Engineer: The target is a plasmid stabilization protein from Moraxella, or possibly one domain of it: MSTHSVYGVIYTQTAQDDLEQIALFYAQTADLTVVELILGRIDSAVMTLEQMPRRCQAVQFDTKGRDIRKLSIPKTPIIAYFEIIQQTVYILKIEHGKADQRHLFEYL

The starting design is a 67-residue minibinder: DSTIKKLIRILRRVRKMLERSLELSEKYSEYEFPSFPPGARVMTEEQLIKRANRIFLQLFEIEEKRR

Here is the predicted structure of the unmutated complex.
């Protein structure tokens, strides 16, 4: 039954909120062409996690034993944080890469 | 109009991204999701559609004010 390493990829509610805020941010500070480009880059990169998601580096801060990893979104300052449980990748947070990472997960 | 076409493409992309999550979430719903962060549940289809429509309207208003 489980004969391959293909993973489901789910955006959690927090990640969905982040996508909305990112779209609004670029609509306000740039234009809709940039919004379209940024969302496309995020989704294309995130969907690569369907294969070999453990290739991504684990975060450096204390996660209380959770294996939280990060994926840099190409050609953007954006990072997606995720956790793998069974055959599913859960996108936990999507943030600009210079944000304080310890604050992002303070309420773990 | 070029602006409207861009908004429609953005809406379709957002819906597709979130609909994939809904489909997977429904198949996996008998297991507890990780408890991070609060409200880590995937929305219902109705909630996903409402979110996509809200994004569309907000983007439209921003673009109209810019002009």
């Amino acid at each position: 039954m489980s004969t391959h390493s293909v993973y489901g990829v789910i955006y959690t509610q927090t990640a969905q909120d982040d996508l909305e805020q990112i779209a609004l941010f670029y609509a306000q500070t740039a234009d809709l062409t940039v919004v379209e480009l940024i969302l496309g880059r995020i989704d294309s990169a995130v969907m690569t996690l369907e294969q070999m998601p453990r290739r991504c580096q684990a975060v450096q801060f204390d996660t209380k034993g959770r294996d939280i990893r990060k994926l840099s979104i190409p050609k953007t300052p954006i990072i997606a944080y995720f956790e793998i449980i069974q055959q599913t990748v859960y996108i936990l947070k999507i943030e600009h890469g210079k944000a304080d990472q310890r604050h992002l997960f303070e309420y773990l | 109009d070029s602006t409207i076409k861009k908004l429609i493409r953005i809406l379709r992309r957002v819906r597709k991204m979130l609909e994939r999550s809904l489909e997977l979430s429904e198949k996996y719903s008998e297991y507890e999701f990780p408890s991070f962060p609060p409200g880590a549940r995937v929305m219902t289809e109705e909630q996903l559609i409402k979110r996509a429509n809200r994004i569309f309207l907000q983007l439209f208003e921003i673009e109209e004010k810019r002009r």

Where does it sit?

Analyst: Its first helix runs from the target's helical patch at L32, V35 and E36 to the strand containing target I10. A long loop passes target I85 and Y90, and the second helix lies along target Q16, E20, L24 and A27. All structures and outcomes here are computed, with no affinity actually measured.

Engineer: What does L24I+I62T do to the binder?

Analyst: It is expected to hurt. Binder L24, in the first helix, lies against target G8, V9 and I10, while I62, in the second, covers target A27 and Q28. One mutation moves a branch toward the backbone and the other sheds nonpolar surface. The variant has no reliable pose, so either could be responsible.

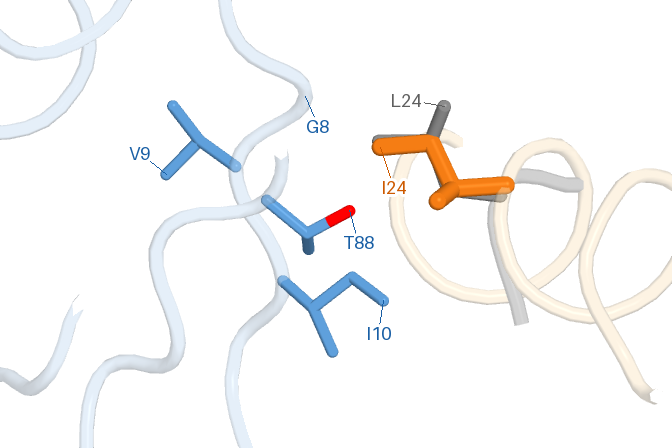
L24I beside target G8, V9, I10 and T88, with the old side chain gray, the new one orange and target residues blue. Dashes in these pictures mark polar contacts in a single prediction; the discussion ignores those that don't recur across predictions.

Engineer: And I10L+P37E?

Analyst: Predicted affinity is much lower, and the binder's placement becomes uncertain. Binder I10 nestles among target L32, V35 and E36, and loop residue P37 touches target T14. Leucine may fit that patch differently, while glutamate adds charge and removes proline's restraint on the loop.

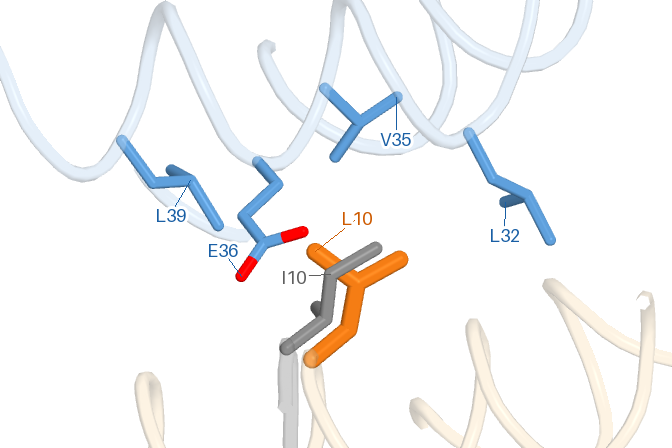
I10L with target L32, V35, E36 and L39.

Engineer: What about S25Y+S35R?

Analyst: The calculation strongly favors it, and it becomes the baseline. Binder position 25, in the first helix, only grazes target I10 before and after. In the loop, S35 has no consistent partner, while R35 brushes target I85, Q86 and Y90. Nearby, binder Y28 gains target I10 and T88, and F36 takes over from F33 against target Y90, though other packing is lost. I infer that the benefit comes from this region resettling.

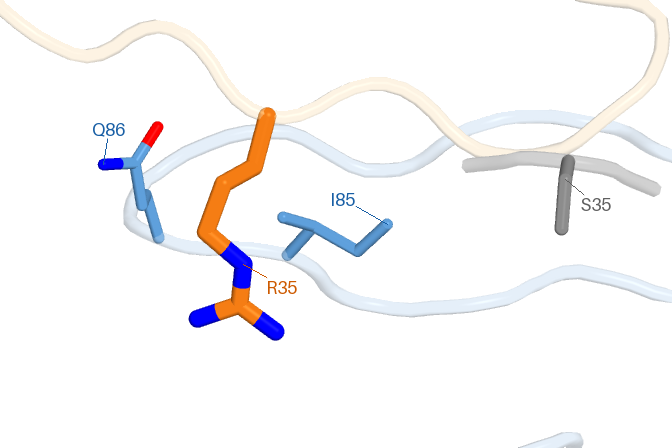
S35R near target I85 and Q86, with the old binder superimposed on the new pose.

Engineer: How does F36M+L48E+I62K compare with that baseline?

Analyst: It is predicted to be strongly deleterious, with no dependable pose. The binder gives up F36's ring against target Y90 and puts a charge where I62 covers target A27 and Q28. Either could be costly. Binder L48, in the second helix, has no regular target partner, though glutamate there might disturb the fold.

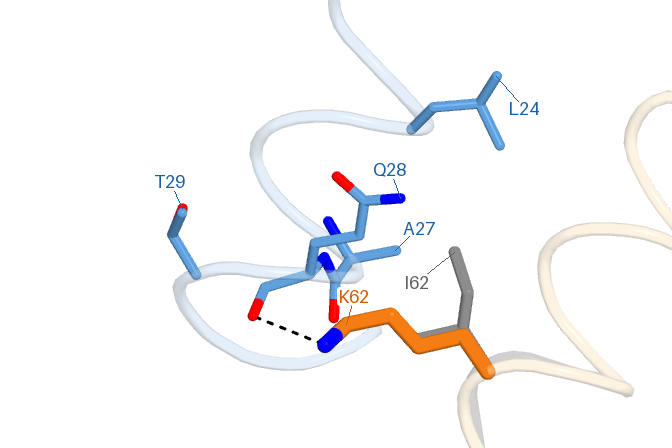
I62K with target L24, A27, Q28 and T29.

Engineer: Next is G39L+R51H.

Analyst: Expect it to hurt badly. Binder G39 makes a backbone hydrogen bond from the loop to target Q13, and R51, in the second helix, forms salt bridges with target D17 and E20. Leucine may not tolerate glycine's backbone shape, and histidine is shorter than arginine and mostly uncharged. No trustworthy pose emerges to separate the two.

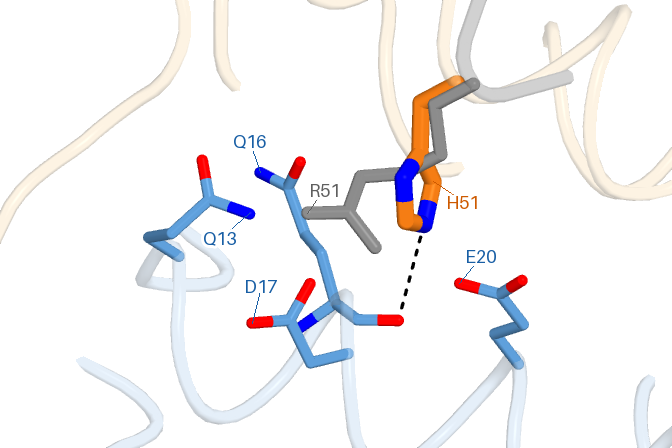
R51H with target Q13, Q16, D17 and E20.

Engineer: What happens with L18Q+I55V?

Analyst: Predicted affinity falls sharply. Binder position 18, in the first helix, still meets target Q16, and position 55, in the second, still meets target E20. Binder P37 and A40 lose target Y90, however, and R51 loses target Q16. Reduced nonpolar bulk may loosen the helix pair, but the contacts don't fully explain the drop.

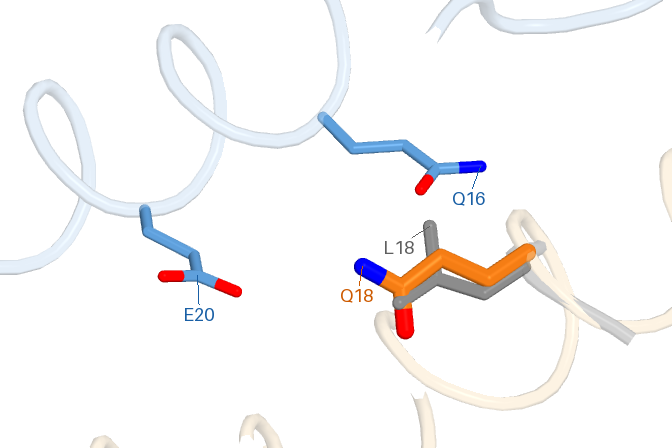
L18Q beside target Q16 and E20.

Engineer: And R20L+P38L?

Analyst: This pair is strongly disfavored by the calculation, which cannot place it reliably. Binder R20, in the first helix, forms a salt bridge with target D43 and leans on target M47. Leucine cannot replace that charge pairing. Binder P38 only skims target R66 and L108, but may help shape the loop.

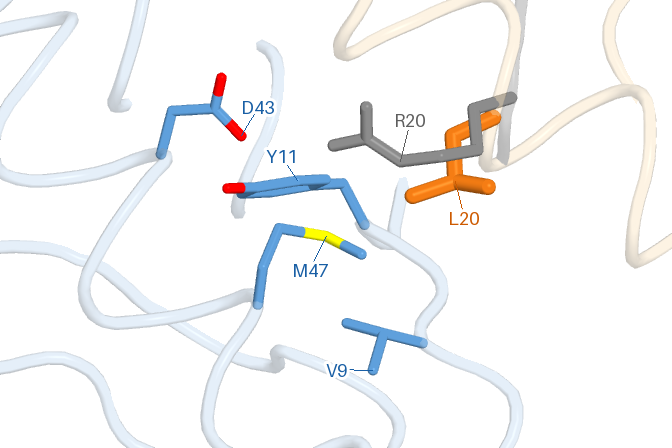
R20L with target V9, Y11, D43 and M47.

Engineer: What about L7I+R9H+L24F, all in the first helix?

Analyst: Predicted affinity is far lower. Binder I7 keeps target L32, while H9 replaces the salt bridge to target E36 with a hydrogen bond. Binder F24 leaves target G8 and reaches T88 and Y90. Elsewhere, binder R20 loses its salt bridge to target D43, and K6 its hydrogen bond to target T33. The larger ring may displace the helix, though weaker charge pairing could matter too.

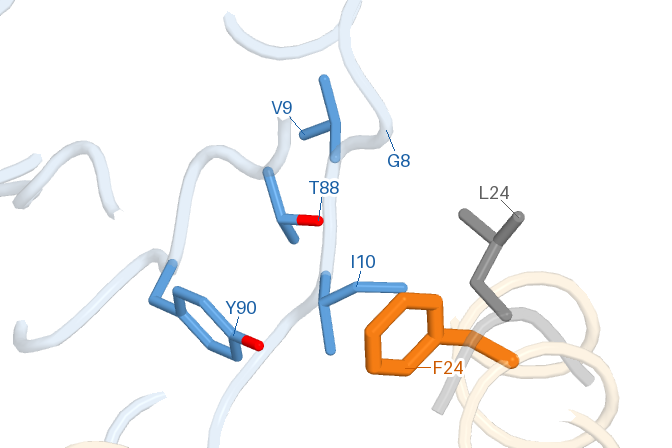
L24F with target G8, V9, I10, T88 and Y90.

Engineer: How does R51L+R66K fare?

Analyst: It is predicted to be beneficial and becomes the baseline. Binder L51 gives up arginine's salt bridges with target D17 and E20 and instead rests against E20. At the end of the second helix, K66 keeps the hydrogen bonds to the backbone of target A27 and A30. Binder R41 also gains a hydrogen bond to target Q13. Those salt bridges appear dispensable, perhaps because leucine packs well against glutamate's carbon stem, but neither mutation is isolated.

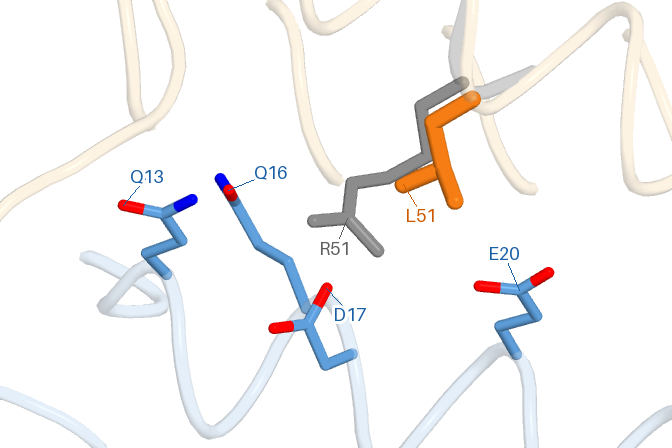
R51L with target Q13, Q16, D17 and E20.

Engineer: Then L18H+R41K+L59F?

Analyst: That is expected to hurt considerably, and the pose is unresolved. In the baseline, binder L18 touches target Y11 and Q16, loop residue R41 hydrogen-bonds to target Q13, and L59, in the second helix, meets target L24 and L32. Histidine's polarity, lysine's different bonding geometry or phenylalanine's bulk could each upset the fit.

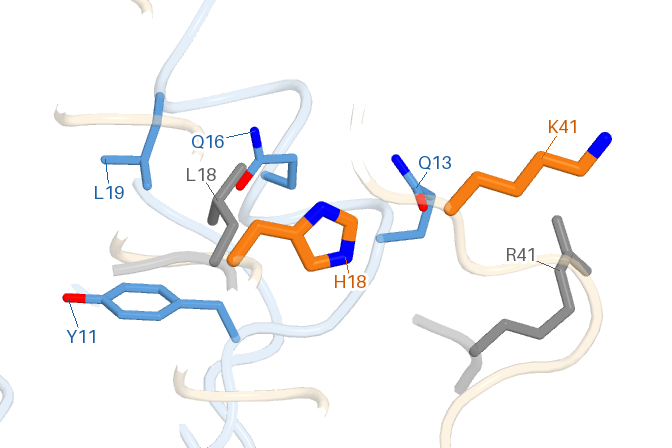
L18H and R41K with target Y11, Q13, Q16 and L19.

Engineer: What does I10Q+R41E+V42R do?

Analyst: The calculation heavily disfavors it and finds no convincing pose. Binder I10 turns polar beside target L32 and V35, which plausibly weakens nonpolar packing. In the loop, position 41 reverses charge next to target Q13, and a long arginine replaces V42, which lightly touches the target around T12.

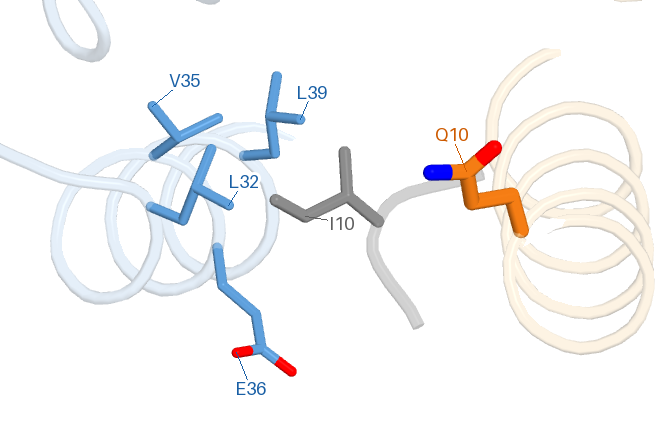
I10Q near target L32, V35, E36 and L39, with the variant overlaid on the earlier design's pose.

Engineer: And Y28L+E61A?

Analyst: It is predicted to be neutral, so the baseline stays. At the end of the first helix, L28 still touches target T88, but lacks tyrosine's hydrogen bond to it and its contact with target I10. Binder position 61 has no steady partner either way. The tyrosine seems replaceable.

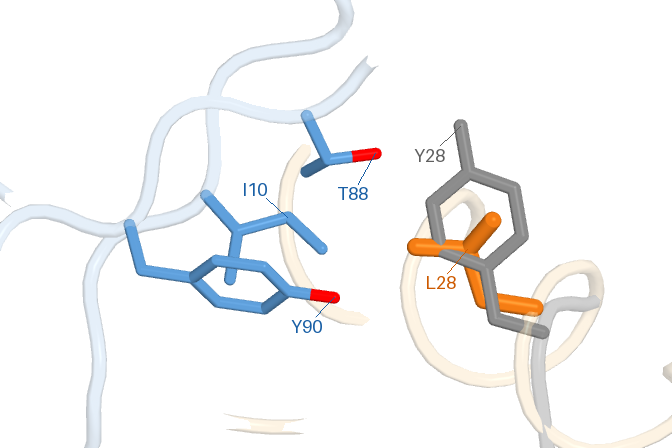
Y28L with target I10, T88 and Y90.

Engineer: What about V42I+M43P in the loop?

Analyst: Predicted affinity drops steeply. Binder I42 loses valine's light touch on the target. P43 still meets target Q16 but loses methionine's contact with target Q13 and the backbone hydrogen bond to Q16. Proline has no amide hydrogen to donate, which may contribute. Binder Y28 also slips off target I10.

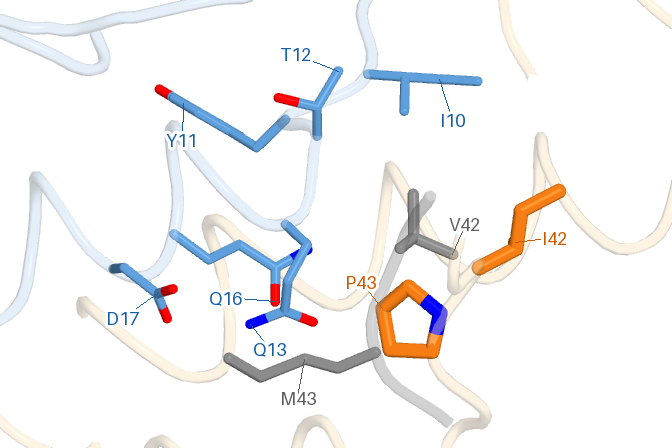
M43P and V42I with target I10, Y11, T12, Q13, Q16 and D17.

Engineer: How about Y28L+V42I+E63A?

Analyst: This combination is expected to help and becomes the baseline. Binder L28 keeps target T88, I42 now settles against target T12, and A63, in the second helix, retains target L32. Binder R35 also gains packing with target I85, and K66 a hydrogen bond to target Q28's backbone. Removing a charge beside a leucine plausibly helps, but E63A is never seen alone, and V42I evidently behaves differently in different company.

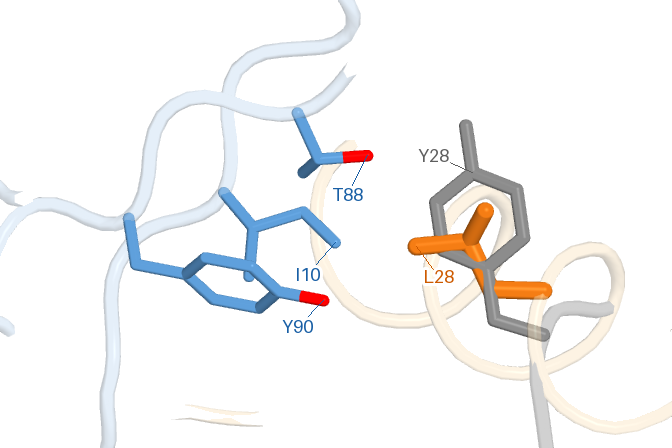
Y28L beside target I10, T88 and Y90.

Engineer: Next, L7Y+M17R+R54Y?

Analyst: It is predicted to be highly deleterious, leaving the binder without a clear position. Binder M17 lies against target Y11, L19 and D43, a partly nonpolar spot that may not accommodate arginine despite the nearby acid. Binder R54's salt bridge to target E20 cannot survive as tyrosine, and Y7 adds bulk beside target L32.

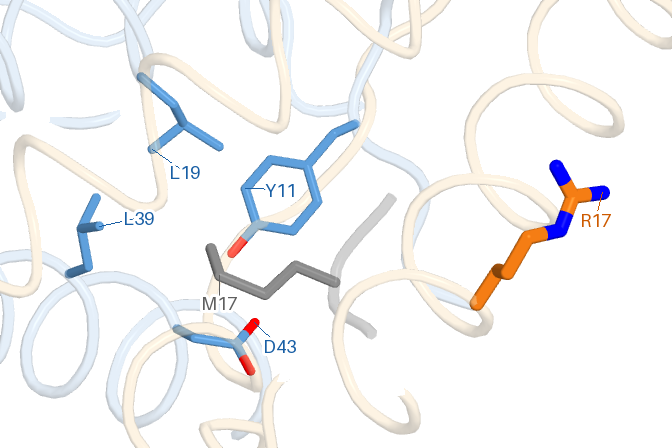
M17R near target Y11, L19, L39 and D43, with the variant superimposed on the earlier design's pose.

Engineer: And R9Y+L24I?

Analyst: Predicted affinity is lower. Binder Y9 still touches target E36 but cannot form the salt bridge, while I24 keeps leucine's partners, target G8 and I10. The lost charge pair is the visible cost, though L24I appears in an earlier disfavored variant too and may contribute.

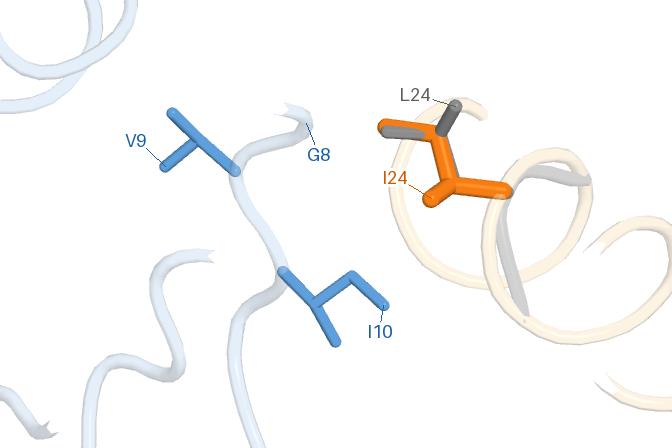
L24I with target G8, V9 and I10.

Engineer: What does R41Y+M43P do?

Analyst: Predicted affinity is essentially unchanged, and the baseline is kept. Binder Y41 preserves the packing and backbone hydrogen bond with target Q13, P43 touches target Q13 and Q16 as methionine does, and I42 gains target I10. This baseline already lacks position 43's backbone bond to target Q16, which may be why proline is tolerated here.

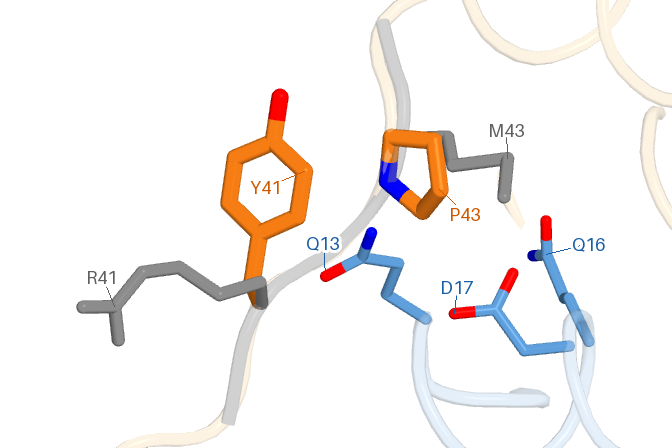
M43P and R41Y with target Q13, Q16 and D17.

Engineer: And Y25D+L28V?

Analyst: The calculation strongly disfavors it and yields no credible pose. Binder Y25 only grazes target I10, but aspartate swaps a broad ring for a charge near that nonpolar residue. Valine may also be too short to reach target T88 as L28 does. Both suit a helix less well, so the fold could suffer too.

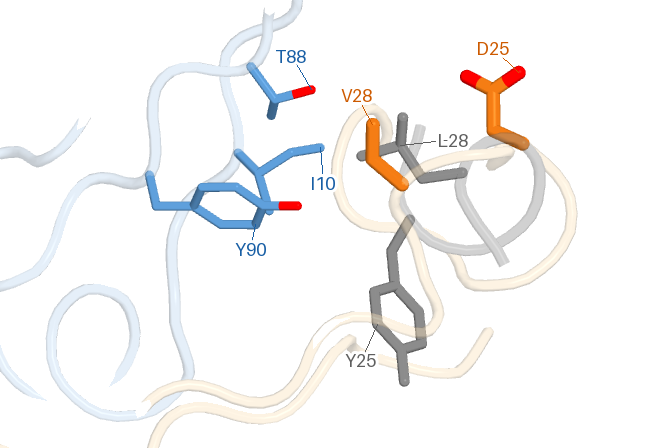
L28V and Y25D with target I10, T88 and Y90.

Engineer: Which design comes out best overall?

Analyst: The one carrying S25Y+Y28L+S35R+V42I+R51L+E63A+R66K. Its predicted affinity is far higher than the starting design's, and its interface is modelled with confidence.

Its sequence is: DSTIKKLIRILRRVRKMLERSLELYEKLSEYEFPRFPPGARIMTEEQLIKLANRIFLQLFEIAEKKR

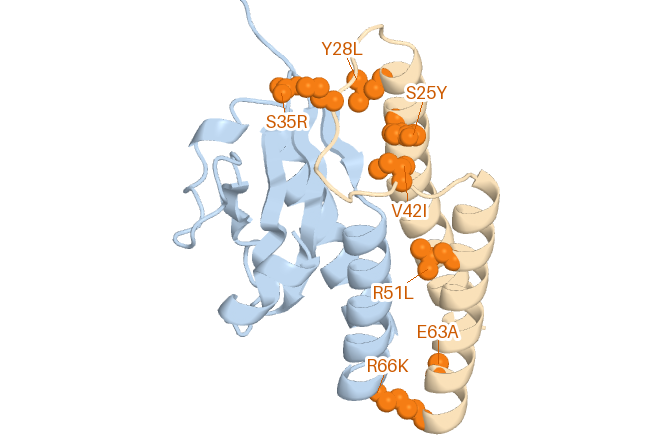
The final complex, with the target pale blue, the binder pale orange and side chains that differ from the start as orange spheres.

Engineer: So what does this target want from a binder?

Analyst: The predictions favor well-fitted nonpolar side chains along both helices, although grouped mutations leave individual contributions uncertain. In the first helix, binder L7 and I10 cover the patch around target L32, M17 meets target Y11 and L19, L18 meets target Q16, and L24 fits over target G8 and I10. In the second, binder I55, L59 and I62 follow the target from E20 to Q28.

They also favor arginines at binder 9, 20 and 54, facing target E36, D43 and E20, and a hydrogen-bond donor at 66 for the target backbone near A27. Binder 51 can be leucine and 63 alanine, so not every charge needs keeping.

Toward the target's strands, the favored arrangement has tyrosine at binder 25, leucine or tyrosine at 28, and R35, F36 and P37 around target I85 and Y90. The loop's backbone hydrogen bond from position 41 to target Q13 works with arginine or tyrosine.

The predictions argue against polar or charged replacements at binder 10, 17, 18 and 62, against reshaping L24, and against replacing the loop's P37, P38 or G39. Even mild substitutions appear in disfavored variants, so shape seems to matter as much as chemical class.